# Side chain by side chain: a minibinder for a YHS domain-containing protein

The starting design is a 75-residue minibinder with four helices. Its target is a YHS domain-containing protein from a Verrucomicrobiales bacterium, and the sequence used may be just one domain of that protein.

Target: MAQEQKLCPLMIEDEVDPEEFVEYKGKKIYMCCGSCVKKFKKDPDYYVKLTSNLLPQIEKSLLNKKVKLIEQKFCMVYEDRVVSPKSYVHEHNGKKYYFWSSTAIRRFKAKPDFYIERAKKNSNVKKLALKK

Starting binder: NELLELFRELLRNPDVSHREFRRLRREVKRYVRRKGGASGEEREVLRILDEAMDQGDGYHEAIRRAYRIMRRILN

A model of the two together, with the target as the first chain:
Amino acid sequence: MAQEQKLCPLMIEDEVDPEEFVEYKGKKIYMCCGSCVKKFKKDPDYYVKLTSNLLPQIEKSLLNKKVKLIEQKFCMVYEDRVVSPKSYVHEHNGKKYYFWSSTAIRRFKAKPDFYIERAKKNSNVKKLALKK
Amino acid sequence: NELLELFRELLRNPDVSHREFRRLRREVKRYVRRKGGASGEEREVLRILDEAMDQGDGYHEAIRRAYRIMRRILN
């Protein structure tokens, strides 16, 4: 039996607010806050595909087959918040890293090796894995 | 007032956590829902709190700005 959406797909540790949602291909997708609604609208196909296991109302047939997920799932600094290719980006030692906000970039630049090493241990990555 | 007390408690802590900030925002939304909707000033309070959540920073300052408005309209 399909379950209701419990968590915000953008801030995955936060519960949805029934008053904060967007329409996506005839379905309502809920967020925890209005700022997540705004961010979702900047890249909706990407976020839905990235977080489809959190969205029981979204069948696989509704996913955009042409969307390719980048390796980085979460902001380097705010590790419960997802990123997309349209998120804030900063290059460090020839590699692009993605961020929730410009504030996150500033924090990263103060101690980049710390955040890079911490990100390898981010347990939230498993929360987006599809069930076999 | 219980809501103003929550604001004051959080203002004593300069390192307000995301979880604590979200709880405050939820309590503001609960308050406005119980009274039948948000006024223009209460919508401004919610907008201030949403900006801080979006930035992922400035929680203490956002609470202070929101408190000044809420104190004025609840007192």

The structures here are computed, and every effect on binding reflects a prediction model's assessment of the interface, not a measurement.

From the binder's second helix, His18 hydrogen-bonds to target Arg81 and Arg22 forms a salt bridge with target Asp14. On the third helix, Met53 and Asp54 rest against target Met11 and Ser35, with backbone hydrogen bonds to target Arg81 and Trp100. In the following loop, Gly56 makes a backbone hydrogen bond to target Tyr78, while Asp57 touches target Thr103 and pairs with target Arg107.

Each variant is built from, and compared with, the incumbent: the best design so far. All substitutions are in the binder.

## Asp57 to Glu

What does a longer acid do in the loop after the third helix?

Result: The substitution is predicted to be neutral. Glu57 keeps the aspartate's contacts with target Thr103 and Arg107, adding a hydrogen bond to the threonine and a salt bridge to target Arg106. Either acid seems to suit this basic patch, and Asp57 stays.

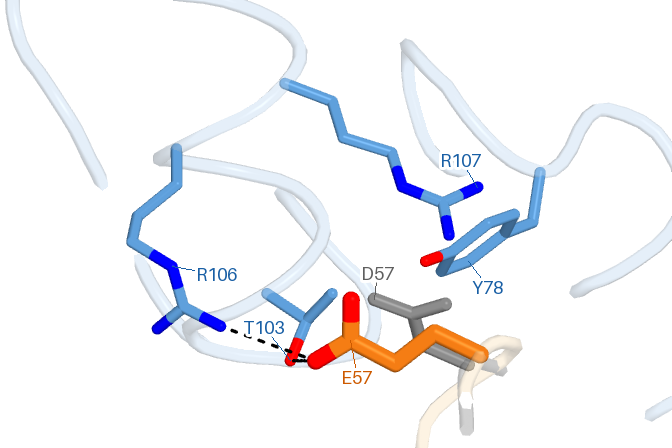
Asp57 to Glu near target Tyr78, Thr103, Arg106 and Arg107, with the old side chain gray, the new one orange and target residues blue. Each close-up shows one of several predicted models, with close polar atoms joined by dashes; a bond that most other predictions lack is treated as absent in the text.

## Arg22 to Met

What happens when this charge on the second helix becomes a flexible, nonpolar side chain?

Result: Methionine is predicted to be strongly beneficial, and the variant becomes the incumbent. Arg22 lay against target Asp14 and paired with its charge, whereas Met22 settles against target Cys32. Binder His18 now touches that aspartate, and binder Arg25 and Lys29 gain salt bridges to target Asp17 and Glu19, respectively. Nonpolar contact with the cysteine may seat the whole helix better.

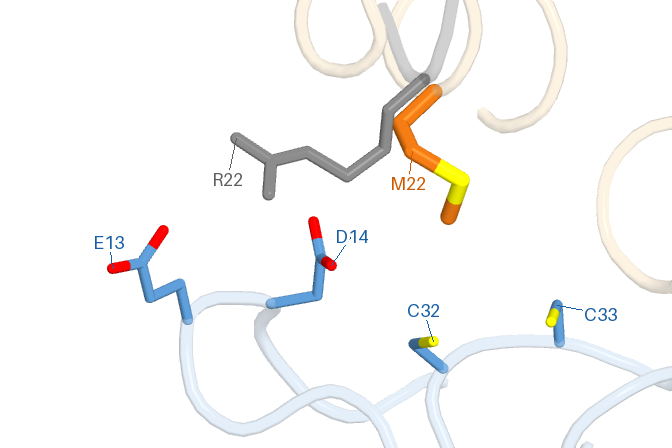
Arg22 to Met, with target Glu13, Asp14, Cys32 and Cys33.

## Asp50 to Glu

How does an extra methylene fare on the third helix?

Result: The predicted effect is neutral, so Asp50 remains. The aspartate hydrogen-bonds to the backbone of target Gly34 but sits near the like charge of target Glu20. Glu50 keeps that bond, adds one to the target's Ser35 backbone and leans against its Cys33 and Gly34. Losses elsewhere, including binder Met53's contact with target Met11, may cancel these gains.

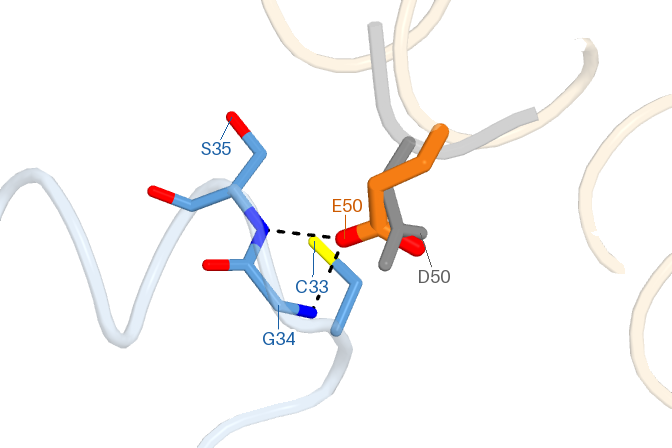
Asp50 to Glu, with target Cys33, Gly34 and Ser35.

## Arg25 to Tyr

How does an aromatic ring compare with arginine midway along the second helix?

Result: Tyrosine is predicted to be beneficial and is carried forward. Arg25 formed salt bridges with target Asp17 and Glu20, hydrogen-bonded to the target's Cys32 backbone and touched its Cys33. Tyr25 keeps the Cys33 contact and bonds to the backbone of target Gly34.

Binder Lys29 takes over the bond to target Cys32, and binder Asp50 no longer sits close to target Glu20. A ring plausibly covers the cysteine well enough to outweigh the lost salt bridges.

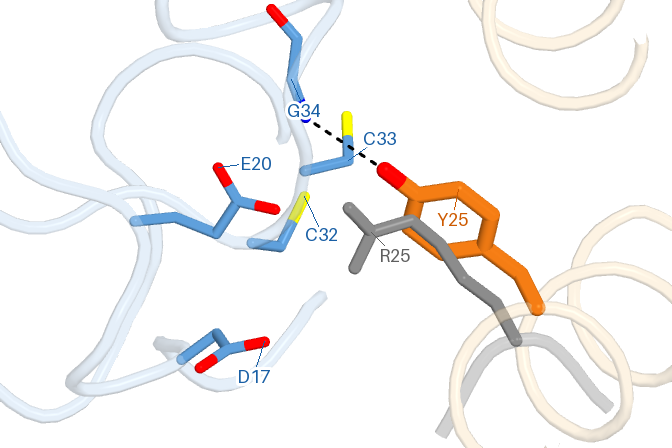
Arg25 to Tyr, with target Asp17, Glu20, Cys32, Cys33 and Gly34.

## Arg33 to Phe and Tyr59 to Ile

What follows from placing nonpolar residues at these sites on the second and fourth helices?

Result: Together they are predicted to be deleterious, and neither is kept. Arg33 paired with target Asp17 and Glu20 and lay against target Glu19, while Tyr59 hydrogen-bonded to target Arg81. Neither replacement holds a lasting contact with the target. The missing polar interactions probably explain the drop, though the cost cannot be divided between the substitutions.

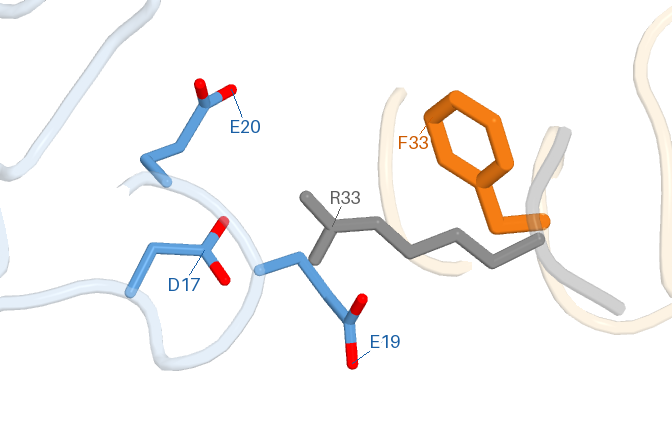
Arg33 to Phe, with target Asp17, Glu19 and Glu20.

## Asp50 to Tyr

What does a ring do at this third-helix position?

Result: A deleterious effect is predicted, and Asp50 stays. In the incumbent it only grazes target Gly34 and Ser35. Tyr50 presses against both and hydrogen-bonds to target Lys38, while binder Met53 loses touch with target Met11. The ring's bulk may shift the helix, but the Met11 contact also disappeared with the neutral Glu50, so that loss alone is no explanation.

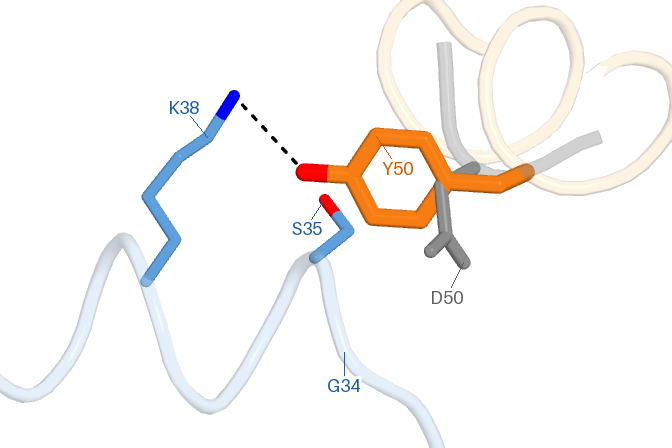
Asp50 to Tyr, with target Gly34, Ser35 and Lys38.

## Tyr25 to Trp

Does ring size matter beside the target's cysteines?

Result: Tryptophan is predicted to be neutral, leaving Tyr25 in place. Trp25 still covers target Cys33, but hydrogen-bonds to the target backbone at Cys32 instead of Gly34. Binder Lys29 gives up its own bond there and pairs with target Glu19. Either ring appears to serve.

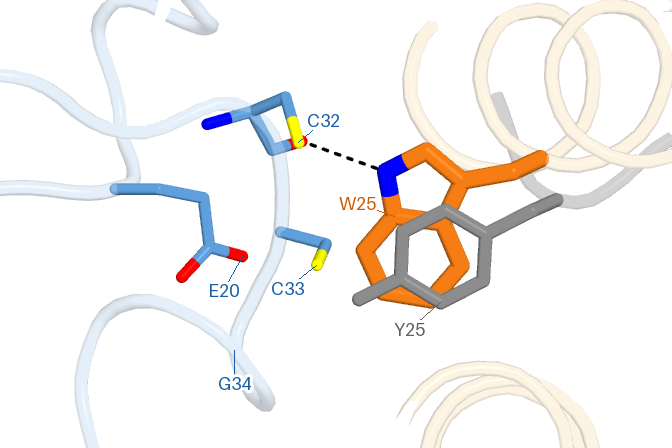
Tyr25 to Trp, with target Glu20, Cys32, Cys33 and Gly34.

## Met53 to Leu and Leu74 to Ile

What comes of conservative swaps in the third helix and the binder's tail?

Result: The pair is predicted to be beneficial, and both substitutions join the incumbent. Like methionine, Leu53 nestles against target Met11 and Cys33, with backbone hydrogen bonds to target Arg81 and Trp100. Position 74 stays off the interface with either side chain. The unchanged contacts do not explain the gain, and neither substitution can be credited alone.

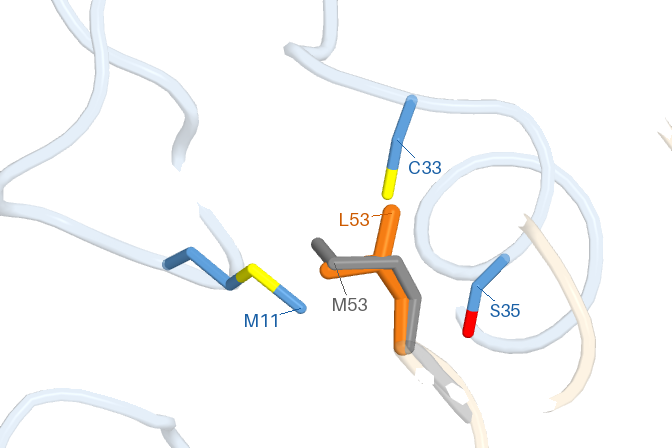
Met53 to Leu, with target Met11, Cys33 and Ser35.

## Lys29 to Glu

How does the second helix respond to a charge reversal here?

Result: The reversal is predicted to be strongly deleterious, and Lys29 is retained. The lysine forms salt bridges with target Asp17 and Glu20 and hydrogen-bonds to the target's Cys32 backbone. With Glu29, the binder cannot be placed reliably, so there are no new contacts to interpret. Repulsion from the target's acids is the likely cause.

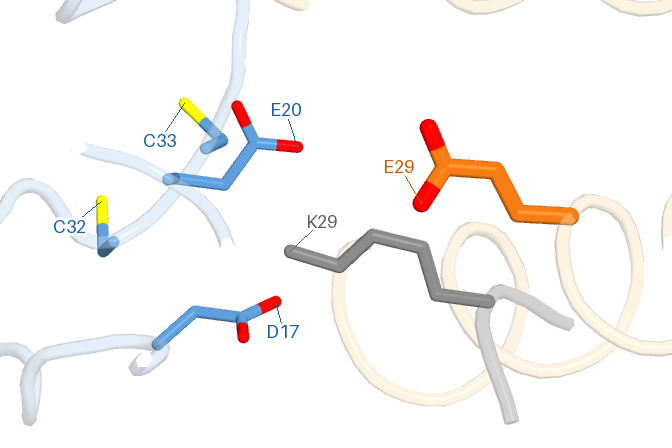
Lys29 to Glu, with target Asp17, Glu20, Cys32 and Cys33.

## Met70 to Gln

Does a polar side chain at this fourth-helix site change anything?

Result: Glutamine is predicted to be neutral and is not adopted. Neither residue engages the target consistently. Binder Arg33 loses its salt bridge to target Glu20, without apparent cost.

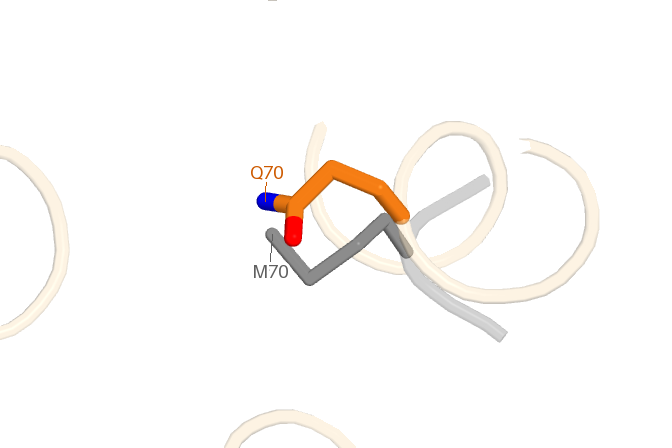
Met70 to Gln, with no target residue near enough to draw.

## Met22 to Leu and Tyr25 to Lys

How do a branched side chain and a positive charge fare together on the second helix?

Result: This combination is predicted to be strongly deleterious, so the incumbent stands. Leu22 keeps methionine's contact with target Cys32 and also touches target Asp14. Lys25 pairs with target Glu20 but abandons tyrosine's contacts with target Cys33 and Gly34. Binder Lys29 also loses its bond to target Cys32, and binder Arg33 its hold on target Asp17 and Glu19. Removing the ring is a plausible cause, although leucine may contribute.

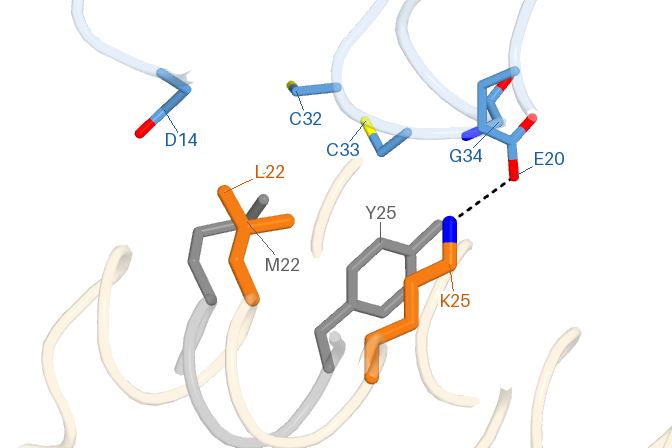
Tyr25 to Lys and Met22 to Leu, with target Asp14, Glu20, Cys32, Cys33 and Gly34.

## His60 to Tyr

What does exchanging one ring for another do on the fourth helix?

Result: The exchange is predicted to be neutral, consistent with neither side chain making a persistent contact with the target. His60 stays.

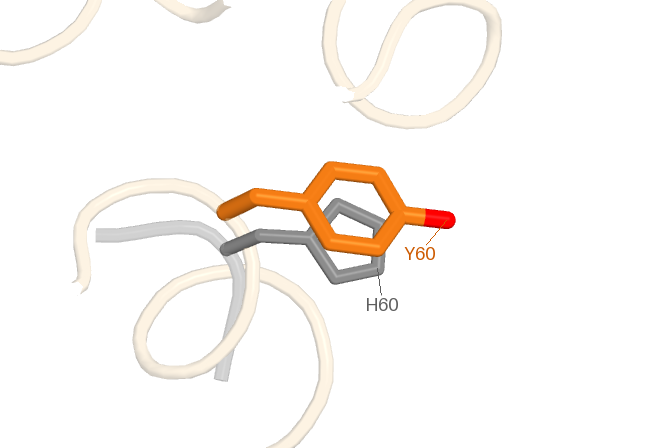
His60 to Tyr, with no target residue in drawing range.

## Leu53 to Lys

What happens with a long, charged side chain at this third-helix site?

Result: The prediction is strongly deleterious, and Leu53 remains. Like leucine, Lys53 touches target Met11 and Cys33, and it adds a salt bridge to target Asp14. However, its backbone bond to target Trp100 disappears, and binder Met22, Tyr25 and Asp54 lose interactions with target Cys32, Gly34 and Ser35, respectively. A charge in this nonpolar spot seems to unsettle both contacting helices.

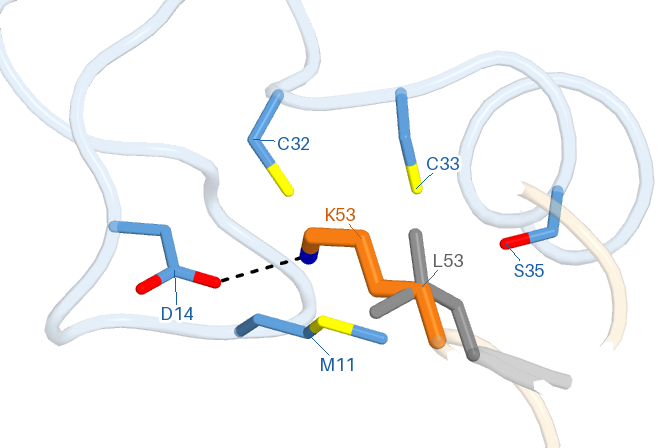
Leu53 to Lys, with target Met11, Asp14, Cys32, Cys33 and Ser35.

## Gln55 to Glu and His60 to Tyr

What is the effect of an acid at the end of the third helix, combined with tyrosine on the fourth?

Result: The variant is predicted to be neutral and is set aside. Glu55 preserves glutamine's hydrogen bond to target Thr103 and backbone bond to target Ser101, but loses the one to target Tyr78. Binder Asp54 also lets go of target Lys39. Tyr60 again stays clear of the target.

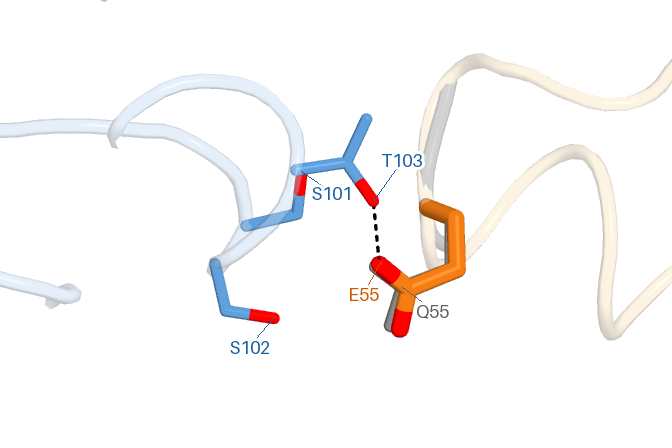
Gln55 to Glu, with target Ser101, Ser102 and Thr103.

## Met22 to Phe and Asp54 to Trp

How does the interface take a large aromatic on both the second and third helices?

Result: The two are predicted to be deleterious together, and neither is carried forward. Phe22 touches target Asp14 as well as methionine's partner, Cys32. Trp54 keeps the backbone bonds to target Ser35 and Trp100 and spreads across target Ser35, Lys38, Lys39 and Lys42, but lacks aspartate's side-chain bond to the serine and salt bridge to Lys39.

Binder Tyr25, Arg33 and Gln55 lose links to target Gly34, Glu20 and Tyr78, respectively. Added bulk may disturb the fit, with either ring potentially responsible.

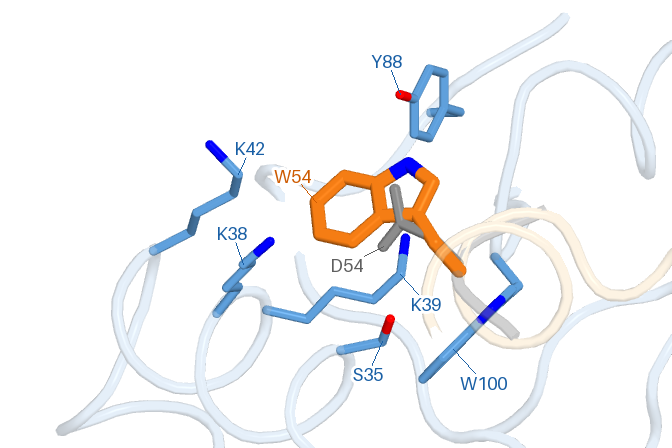
Asp54 to Trp, with target Ser35, Lys38, Lys39, Lys42, Tyr88 and Trp100.

## Glu5 to Asp and Gln55 to Glu

What if glutamate at position 55 is paired with a shorter acid on the first helix?

Result: Once more the predicted effect is neutral, and the incumbent holds. Position 5 lies off the interface before and after. Glu55 retains glutamine's bonds to target Tyr78, Ser101 and Thr103, and rests against the threonine. Binder Asp54's salt bridge to target Lys39 is again lost, suggesting it is dispensable.

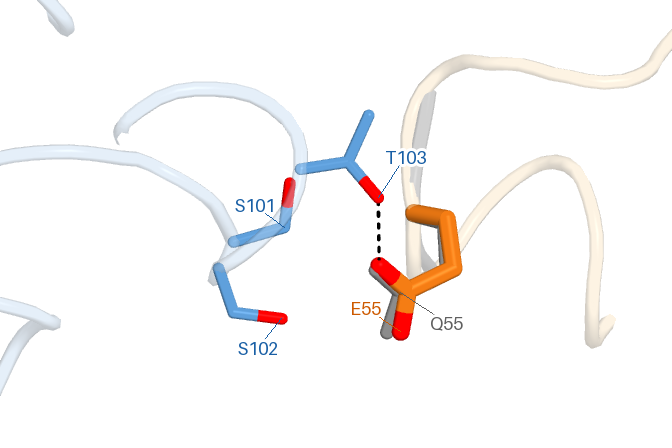
Gln55 to Glu, drawn beside target Ser101, Ser102 and Thr103.

## Glu5 to Asp

What does the first-helix substitution do alone?

Result: It is predicted to be neutral, and Glu5 stays. The charge is conserved, and neither acid maintains contact with the target.

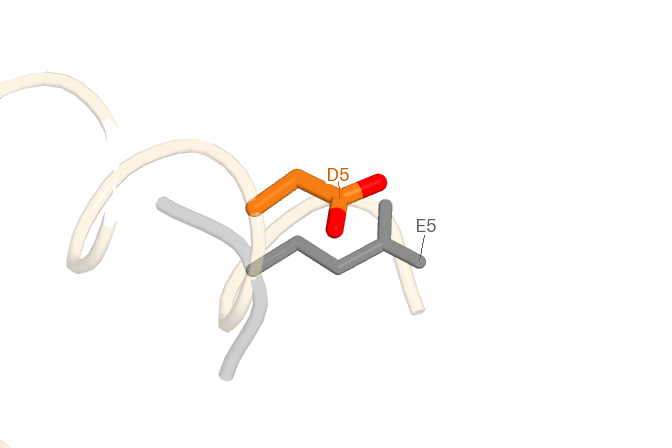
Glu5 to Asp, with no target residue close enough to show.

## The final design

The best design carries Arg22 to Met, Arg25 to Tyr, Met53 to Leu and Leu74 to Ile. Its interface is modelled with confidence, and the predicted benefit over the start is large.

Final binder: NELLELFRELLRNPDVSHREFMRLYREVKRYVRRKGGASGEEREVLRILDEALDQGDGYHEAIRRAYRIMRRIIN

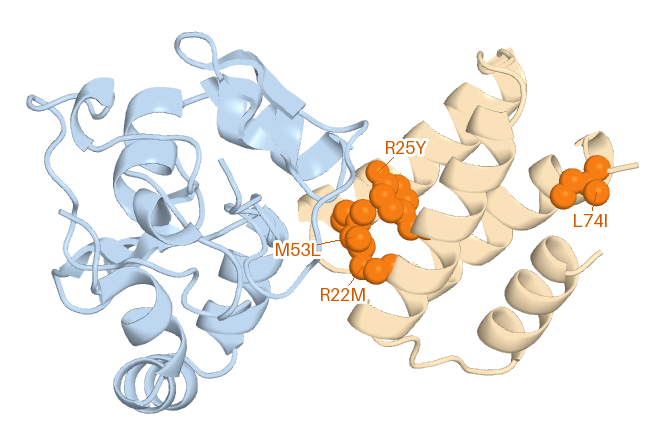
The final complex, with the target pale blue, the binder pale orange and side chains that differ from the start as orange spheres.

## What this target wants

The predictions favor nonpolar cover for the target's Met11, Cys32 and Cys33. On the binder, that means methionine at 22, tyrosine or tryptophan at 25, and a hydrophobic residue such as leucine at 53.

Around this center, they favor complementary polar groups. Binder Lys29 and Arg33 face target Asp17 and Glu20, while either acid at binder position 57 meets target Arg107. Binder His18 and Tyr59 hydrogen-bond to target Arg81, and binder residues 53 to 56 supply backbone bonds to target Ser35, Tyr78, Arg81, Trp100 and Ser101.

The predictions argue against an acid at binder position 29, lysine at 53 and tyrosine at 50. Lysine at 25, nonpolar residues at 33 and 59, and large rings at 22 and 54 also warrant caution, though each was tested only alongside another substitution. Extra contacts are not enough in these models: a new salt bridge or larger ring can come at the expense of its neighbors' fit.